The SMI1/KNR4 family protein from Cyanobacteriota posed a problem of mixed chemistry. Its site combined aromatic and aliphatic side chains on strands with basic and acidic groups on nearby helices and loops, so a minibinder had to cover nonpolar surface without leaving buried charges unpaired. All structures and binding effects described here were computed, and none was measured.

Target sequence: MQVESSQLKAILESIERARSKIRWKPGKAAPHLAKRVRLGHLPEDATLEKYEETIAAVLNQPDAGLYLFVYGSSIYPTAIALVEGRIWLAMLGLDGVLETGFPPEDPESYLADDSFIYLGLLKDLEA

Starting binder sequence: MKRVSEEGFLRFLEALKRRKTASREEAREILARVSNSANEDEEESKRVSSYAESRGNPNYTPDDD

Co-folded model of the target and the binder:
Amino acid sequence: MQVESSQLKAILESIERARSKIRWKPGKAAPHLAKRVRLGHLPEDATLEKYEETIAAVLNQPDAGLYLFVYGSSIYPTAIALVEGRIWLAMLGLDGVLETGFPPEDPESYLADDSFIYLGLLKDLEA
Amino acid sequence: MKRVSEEGFLRFLEALKRRKTASREEAREILARVSNSANEDEEESKRVSSYAESRGNPNYTPDDD
């Protein structure tokens, strides 16, 4: 792996911040929840609390895989884990604020893109 | 609806451990040009989740986030 130790530290700190409290960009929580319901990712009666519990479940899985999503000049730590029979991702900024969380239709093909850099499993990185 | 079986997840975990999506040189070049700080460009930030989701869901339609 090619990530410098200071970059890795910043990435893992962003994960810890998100674990302590799920936070969204202003005005984004409700539209993200609505998309999860509209697309069938969560049940019709899902609450924001349930959606955030799903995201937290991803971030708290030691077997979660960790990627960096590269977009523009920025990186977005992206954790991947199985939650209730679906593979979900949680994508956040280096400040620990959520950009999105959803189950990609084809996770292996989705993560094969050049914009994703694989770092390893959370348990291994945090050891 | 595509539910993942435990066997499917185990195969996915193996793929995660072994897969490389970019060469070591390409990854190094990308990481050299990125910031170690959170993105403060609000317009780029607004578009990142929409872009990420559009790639991950064929039924996604672009909307304001």

Each trial mutated the baseline, the best design up to that point. Mutations always refer to the binder.

## Trial 1

L31V+S49T scored level with the starting design, which remained the baseline. In helix 1, V31 kept leucine's contact with target V3 but exchanged I117 for Q7 and L68. In helix 2, T49 hydrogen-bonded to target E99, which serine had only grazed. Binder N36 lost its hydrogen bond to target Q7, so gains and losses may have cancelled.

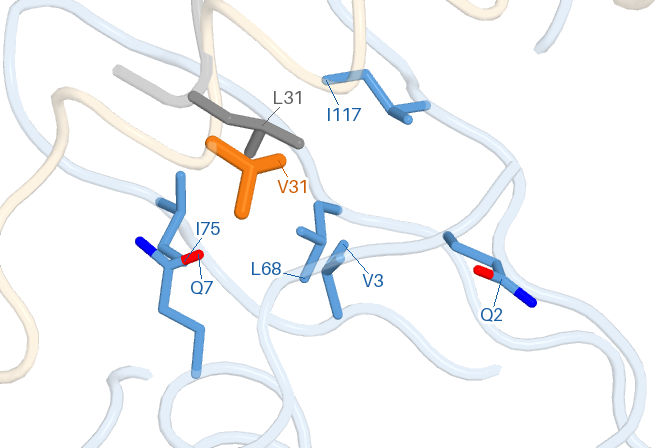
L31V near target V3, Q7, L68 and I117, with the old side chain gray, the new one orange and target residues blue. Only one of the repeated predictions is pictured each time, with dashes for its possible hydrogen bonds; the text goes by what most predictions agree on, which may be fewer bonds.

## Trial 2

F12E+S45E was disfavored by the calculation, and the variant could not be placed reliably. Binder F12 in helix 1 had rested against target I87, P107, E108 and L111, while S45 in helix 2 had hydrogen-bonded to target K25 and E99. A carboxylate plausibly suited neither the largely nonpolar patch nor the neighborhood of acidic E99.

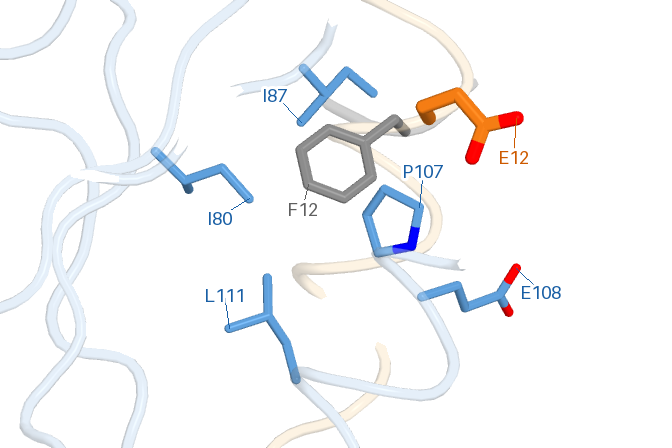
F12E beside target I87, P107, E108 and L111.

## Trial 3

F12L+E53A+R55E+G56Q was inferior by the score and gave no dependable complex. In helix 2, E53 had formed salt bridges with target K35 and R36, R55 had lain against target Y110 and D113, and G56 had shared a backbone hydrogen bond with target E105. Removing one charge and reversing another probably spoiled this match, though any of the four mutations could have contributed.

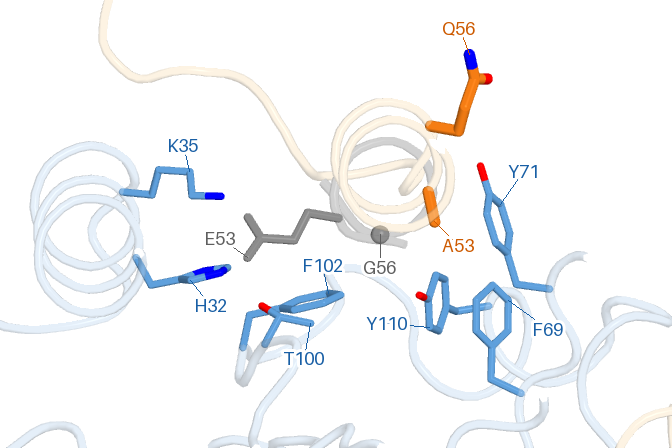
E53A+G56Q, laid onto the earlier design's pose, near target H32, K35, F102 and Y110.

## Trial 4

With F12W+S45Q+S49Q+A52L, the design was disfavored, and its binding mode was uncertain. Every mutation added bulk. Binder A52 in helix 2 had sat against target M91, with its backbone hydrogen-bonded to Y110, so leucine may have crowded a close approach. Tryptophan may likewise have overfilled the space used by binder F12.

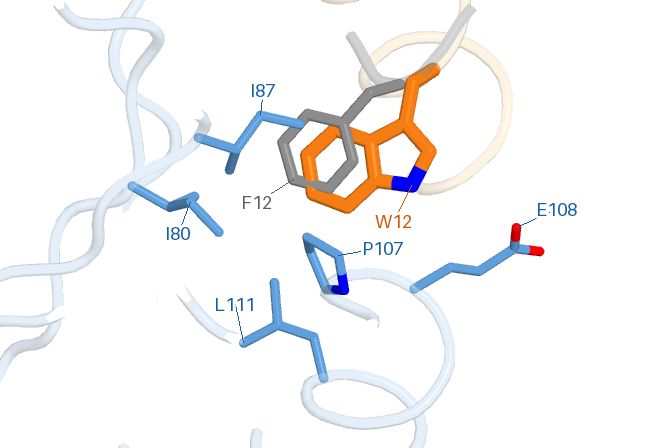
F12W among target I80, I87, P107 and L111.

## Trial 5

A38E+E53K proved inferior by the score, with no trustworthy placement. Lysine put a positive charge where glutamate had paired with target K35 and R36. Binder loop residue A38 had touched target L94 and D95, so glutamate there risked facing another acid. Repulsion at either site was a reasonable explanation.

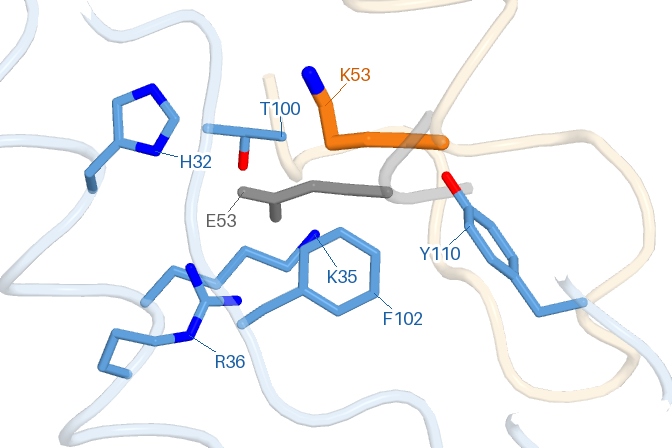
E53K near target H32, K35 and R36.

## Trial 6

R3S+V4T+L31F+E53Q was disfavored by the calculation, which found no convincing arrangement. Glutamine resembled binder E53 in shape but could not form its salt bridges. Threonine also added a hydroxyl where binder loop residue V4 had met nonpolar target L82 and I87. These possible costs could not be separated from those of the other mutations.

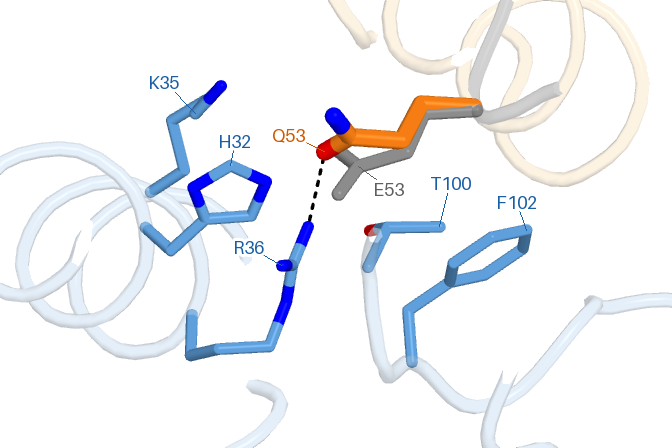
E53Q with target K35, R36 and T100.

## Trial 7

R19L+R28H left the score essentially unchanged and was not kept. Both helix 1 positions were peripheral: leucine gave up arginine's faint contact with target E108, and histidine gained only a glancing one with target Q2.

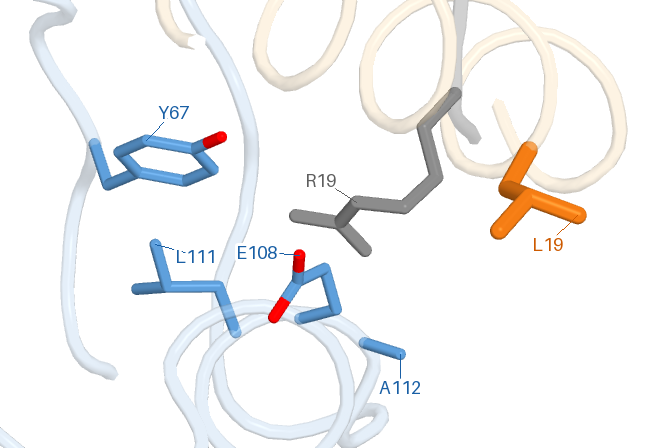
R19L near target E108, L111 and A112.

## Trial 8

L16Q+L31I was neither favored nor disfavored, so the baseline stood. In helix 1, Q16 engaged target Y67 and hydrogen-bonded to the L111 backbone, where leucine had made little contact. Binder I31 traded target V3 and I117 for Q7 and L68. Lost hydrogen bonds from binder S35 and N36 may have offset any benefit.

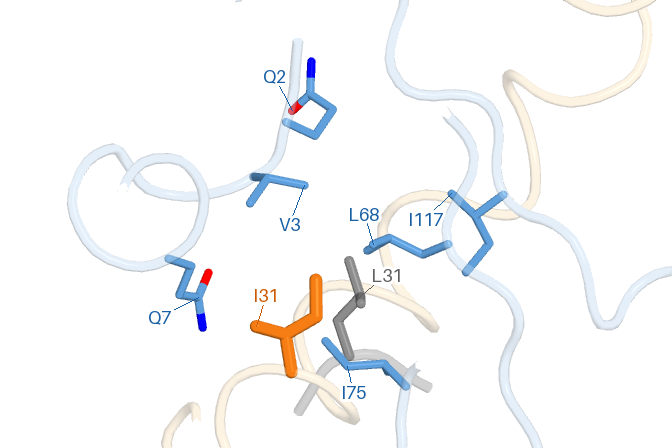
L31I amid target V3, Q7, L68 and I117.

## Trial 9

E53N+T61Y was inferior by the score, and its contacts could not be assigned with confidence. Asparagine was shorter than glutamate and uncharged, probably a poor partner for target K35 and R36. Binder loop residue T61 had only brushed target R38, and the tyrosine's effect was unclear.

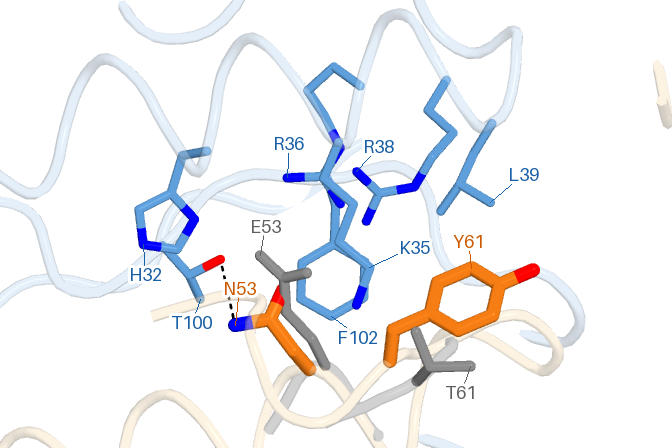
E53N+T61Y beside target K35, R36, R38 and L39.

## Trial 10

S37F+A52W+P58K+T61Q was disfavored and yielded no reliable geometry. Tryptophan may have been too large for alanine's place by target M91 and Y110. Replacing binder P58, which had leaned on target E105, could also have loosened its loop. The other two positions had made only marginal contact.

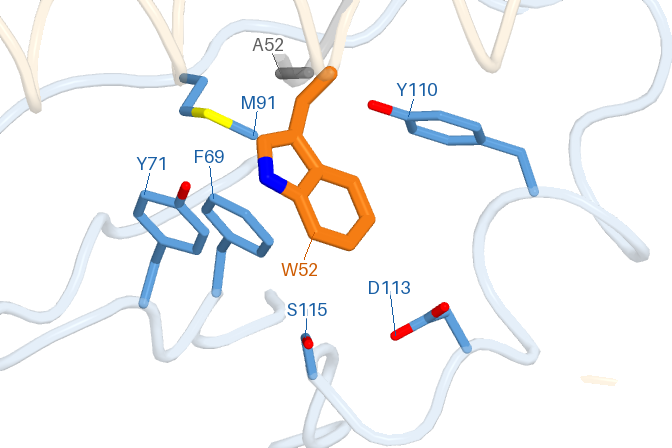
A52W among target F69, Y71, M91 and Y110.

## Trial 11

A52I+E53Y came out inferior by the score, without a well-defined complex. It put a branched side chain where alanine had met target M91 and removed the charge facing target K35 and R36. Crowding and lost salt bridges were both plausible causes.

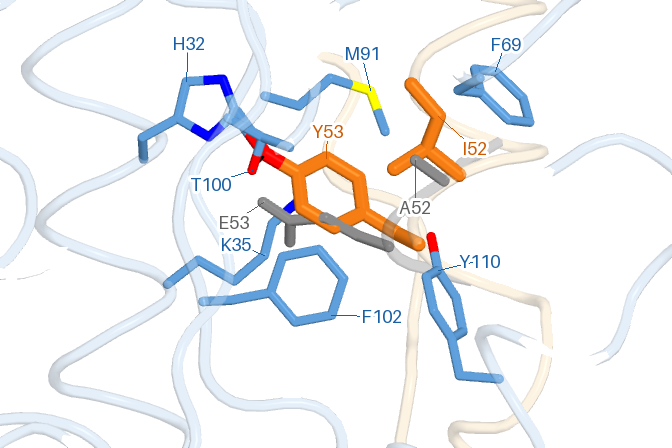
A52I+E53Y near target K35, M91, F102 and Y110.

## Trial 12

M1Q+S37R was superior by the score and became the baseline. The binder's terminal methionine had scarcely reached target R86. Glutamine lay against target R86, I87, E105 and P107, hydrogen-bonded to the I87 and P104 backbones, and bonded to E105 through its own backbone. An amide can both donate and accept hydrogen bonds, which suits exposed backbone. Since binder R37, like serine, only skimmed target L94, Q1 was the likelier contributor, although it was not tested alone.

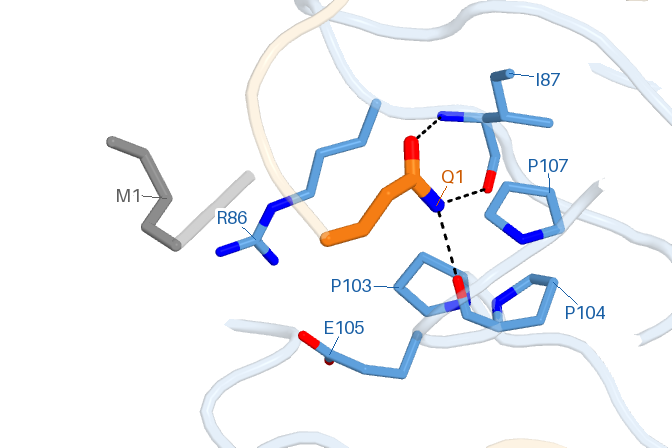
M1Q, with the old binder laid onto the new pose, beside target R86, I87, P104 and E105.

## Trial 13

A15R+S49I was strongly favored by the calculation, and both mutations were carried forward. In helix 1, R15 formed a salt bridge with target E108, where alanine had made no lasting contact. Binder I49 replaced serine's hydrogen bond to target H32 with packing against H32 and E99. Binder D64 also gained a salt bridge to target R38. Added charge pairing and fuller surface coverage may both have helped.

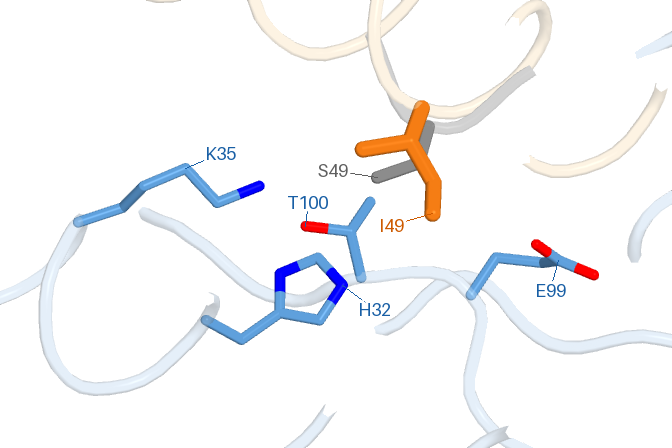
S49I with target H32, K35, E99 and T100.

## Trial 14

K2L+N36Q roughly tied with the baseline and was set aside. Binder position 2 stayed at the fringe of target G85, while Q36 lost asparagine's hydrogen bond to target Q7. That loop contact appeared to be dispensable.

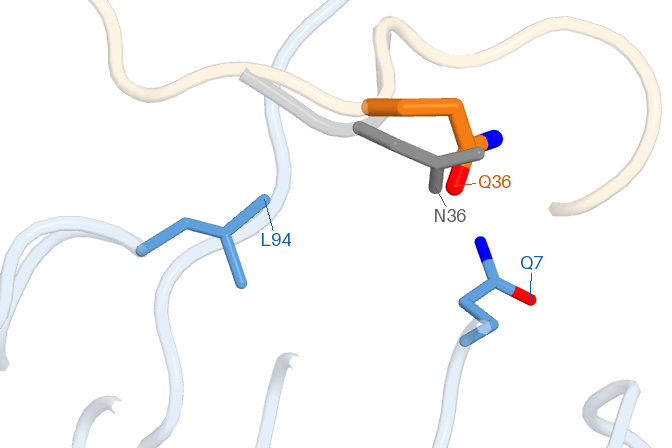
N36Q near target Q7 and L94.

## Trial 15

L10K+F12M+R24V+N59G was superior by the score, and all four mutations entered the baseline. Binder M12 kept phenylalanine's contacts with target I87, P107 and E108, while binder F9 took over target I80. Binder L16 and K20 both gained contact with target A112. Flexible methionine may have let helix 1 settle differently, but its effect was not isolated. Binder K10 and V24 remained peripheral, and G59 preserved the backbone hydrogen bond to target R38.

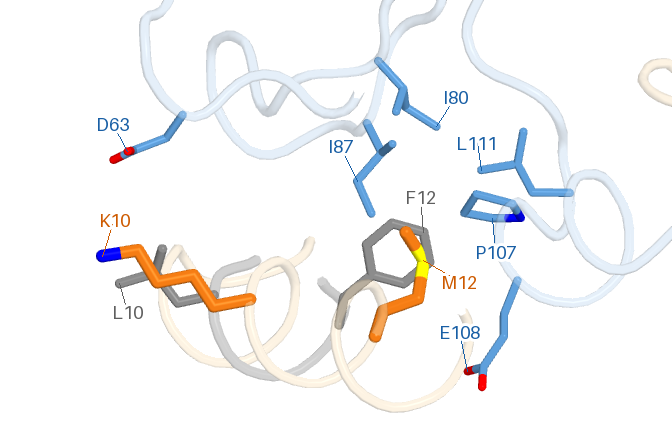
F12M+L10K near target D63, I80, I87 and P107.

## Trial 16

R37P+E44I was heavily disfavored. Binder P37 made firmer contact with target L94, but in helix 2, I44 lost glutamate's packing against target Y71 and hardly reached Y76. Helix 1 also lost contacts with target Q2. Proline may have constrained the loop unfavorably, though the contacts did not clearly explain so large a drop.

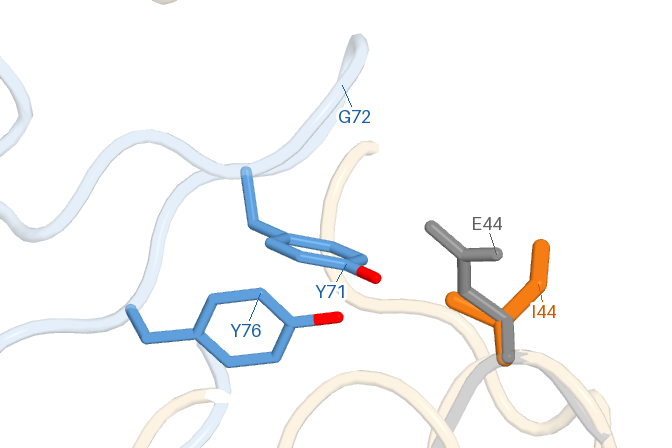
E44I beside target Y71, G72 and Y76.

## Trial 17

F9L+V48W was far inferior by the score. In helix 2, W48 retained valine's contacts with target Y71 and Y76, added F69, M91 and E99, and hydrogen-bonded to Y76. However, L9 in helix 1 lost target I80 and A81, and binder R3 and V4 lost hydrogen bonds to the target backbone at E84 and G85. Either the smaller leucine or displacement by tryptophan could have weakened that end of the modelled interface.

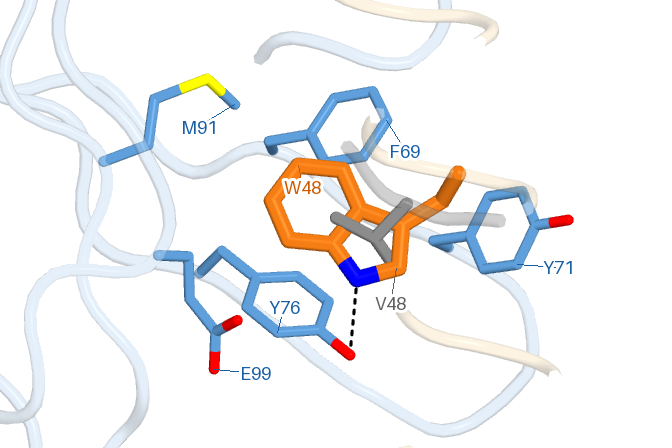
V48W among target F69, Y71, Y76 and M91.

## Trial 18

M12F+Y60D was strongly disfavored by the calculation. Restored F12 regained target I80, while binder F9 lost it and binder L16 lost target E108 and L111. In the final loop, D60 replaced tyrosine's packing against target K35 with salt bridges to K35 and R38 and contact with L39. Such bridges may not have repaid the cost of shedding water, or the rearranged helix 1 contacts may have been responsible.

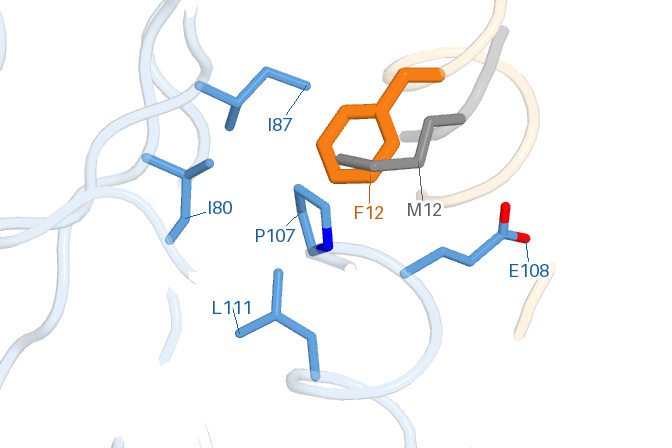
M12F with target I80, I87, E108 and L111.

## Trial 19

S5N+L16F+A38T+S45D was inferior by a wide margin. Binder F16 extended leucine's contacts to target Y67 and Y118, and N5 stayed peripheral. But T38 lost target L94 and D95, and binder K17 and K20 lost contacts of their own. Binder D45 paired with target K25 and bonded to Y76, yet sat close to acidic E99, formerly serine's hydrogen-bond partner. Repulsion there and crowding along helix 1 may have outweighed the gains.

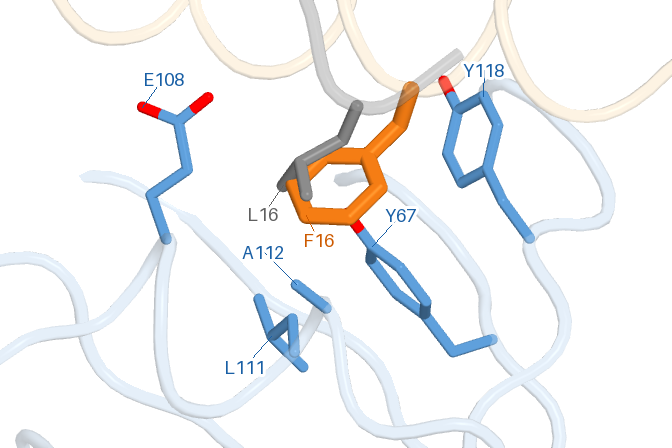
L16F near target Y67, L111, A112 and Y118.

## What the predictions favored

The best design came from trial 15 and was far superior to the start by the score. It carried M1Q+L10K+F12M+A15R+R24V+S37R+S49I+N59G, and its interface was predicted with confidence.

Final binder sequence: QKRVSEEGFKRMLERLKRRKTASVEEAREILARVSNRANEDEEESKRVISYAESRGNPGYTPDDD

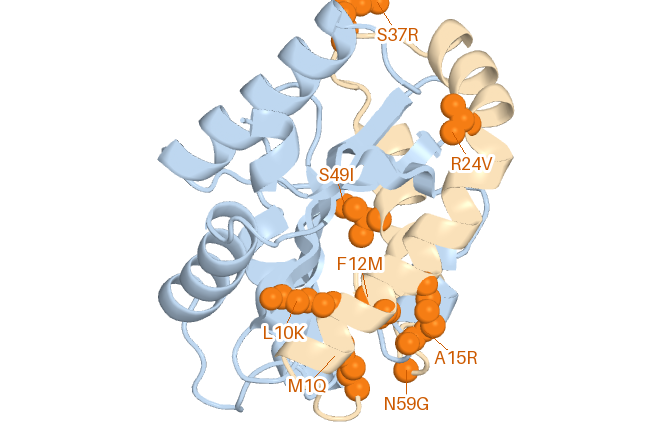
The final complex, with the target pale blue, the binder pale orange and side chains that differ from the start as orange spheres.

At the binder's N-terminus and along helix 1, the predictions favored an amide at position 1 for the target backbone, nonpolar V4, F9 and M12 around target I87, and a positive charge at position 15 opposite target E108. Binder position 31 tolerated leucine, valine or isoleucine.

Along helix 2, they favored small, neutral S45 beside target E99, modest aliphatic side chains at 48 and 49, and compact A52 against target M91. They also favored keeping binder E53 opposite target K35 and R36, and binder R55 by target D113. Every variant that replaced S45, A52 or E53 was disfavored, although mutations always came in groups, so these preferences remained inferences.

The calculations argued against placing acids near target E99, enlarging binder position 52 and removing the negative charge at 53. They also disfavored variants in which a larger ring or a new salt bridge came with the loss of established contacts elsewhere.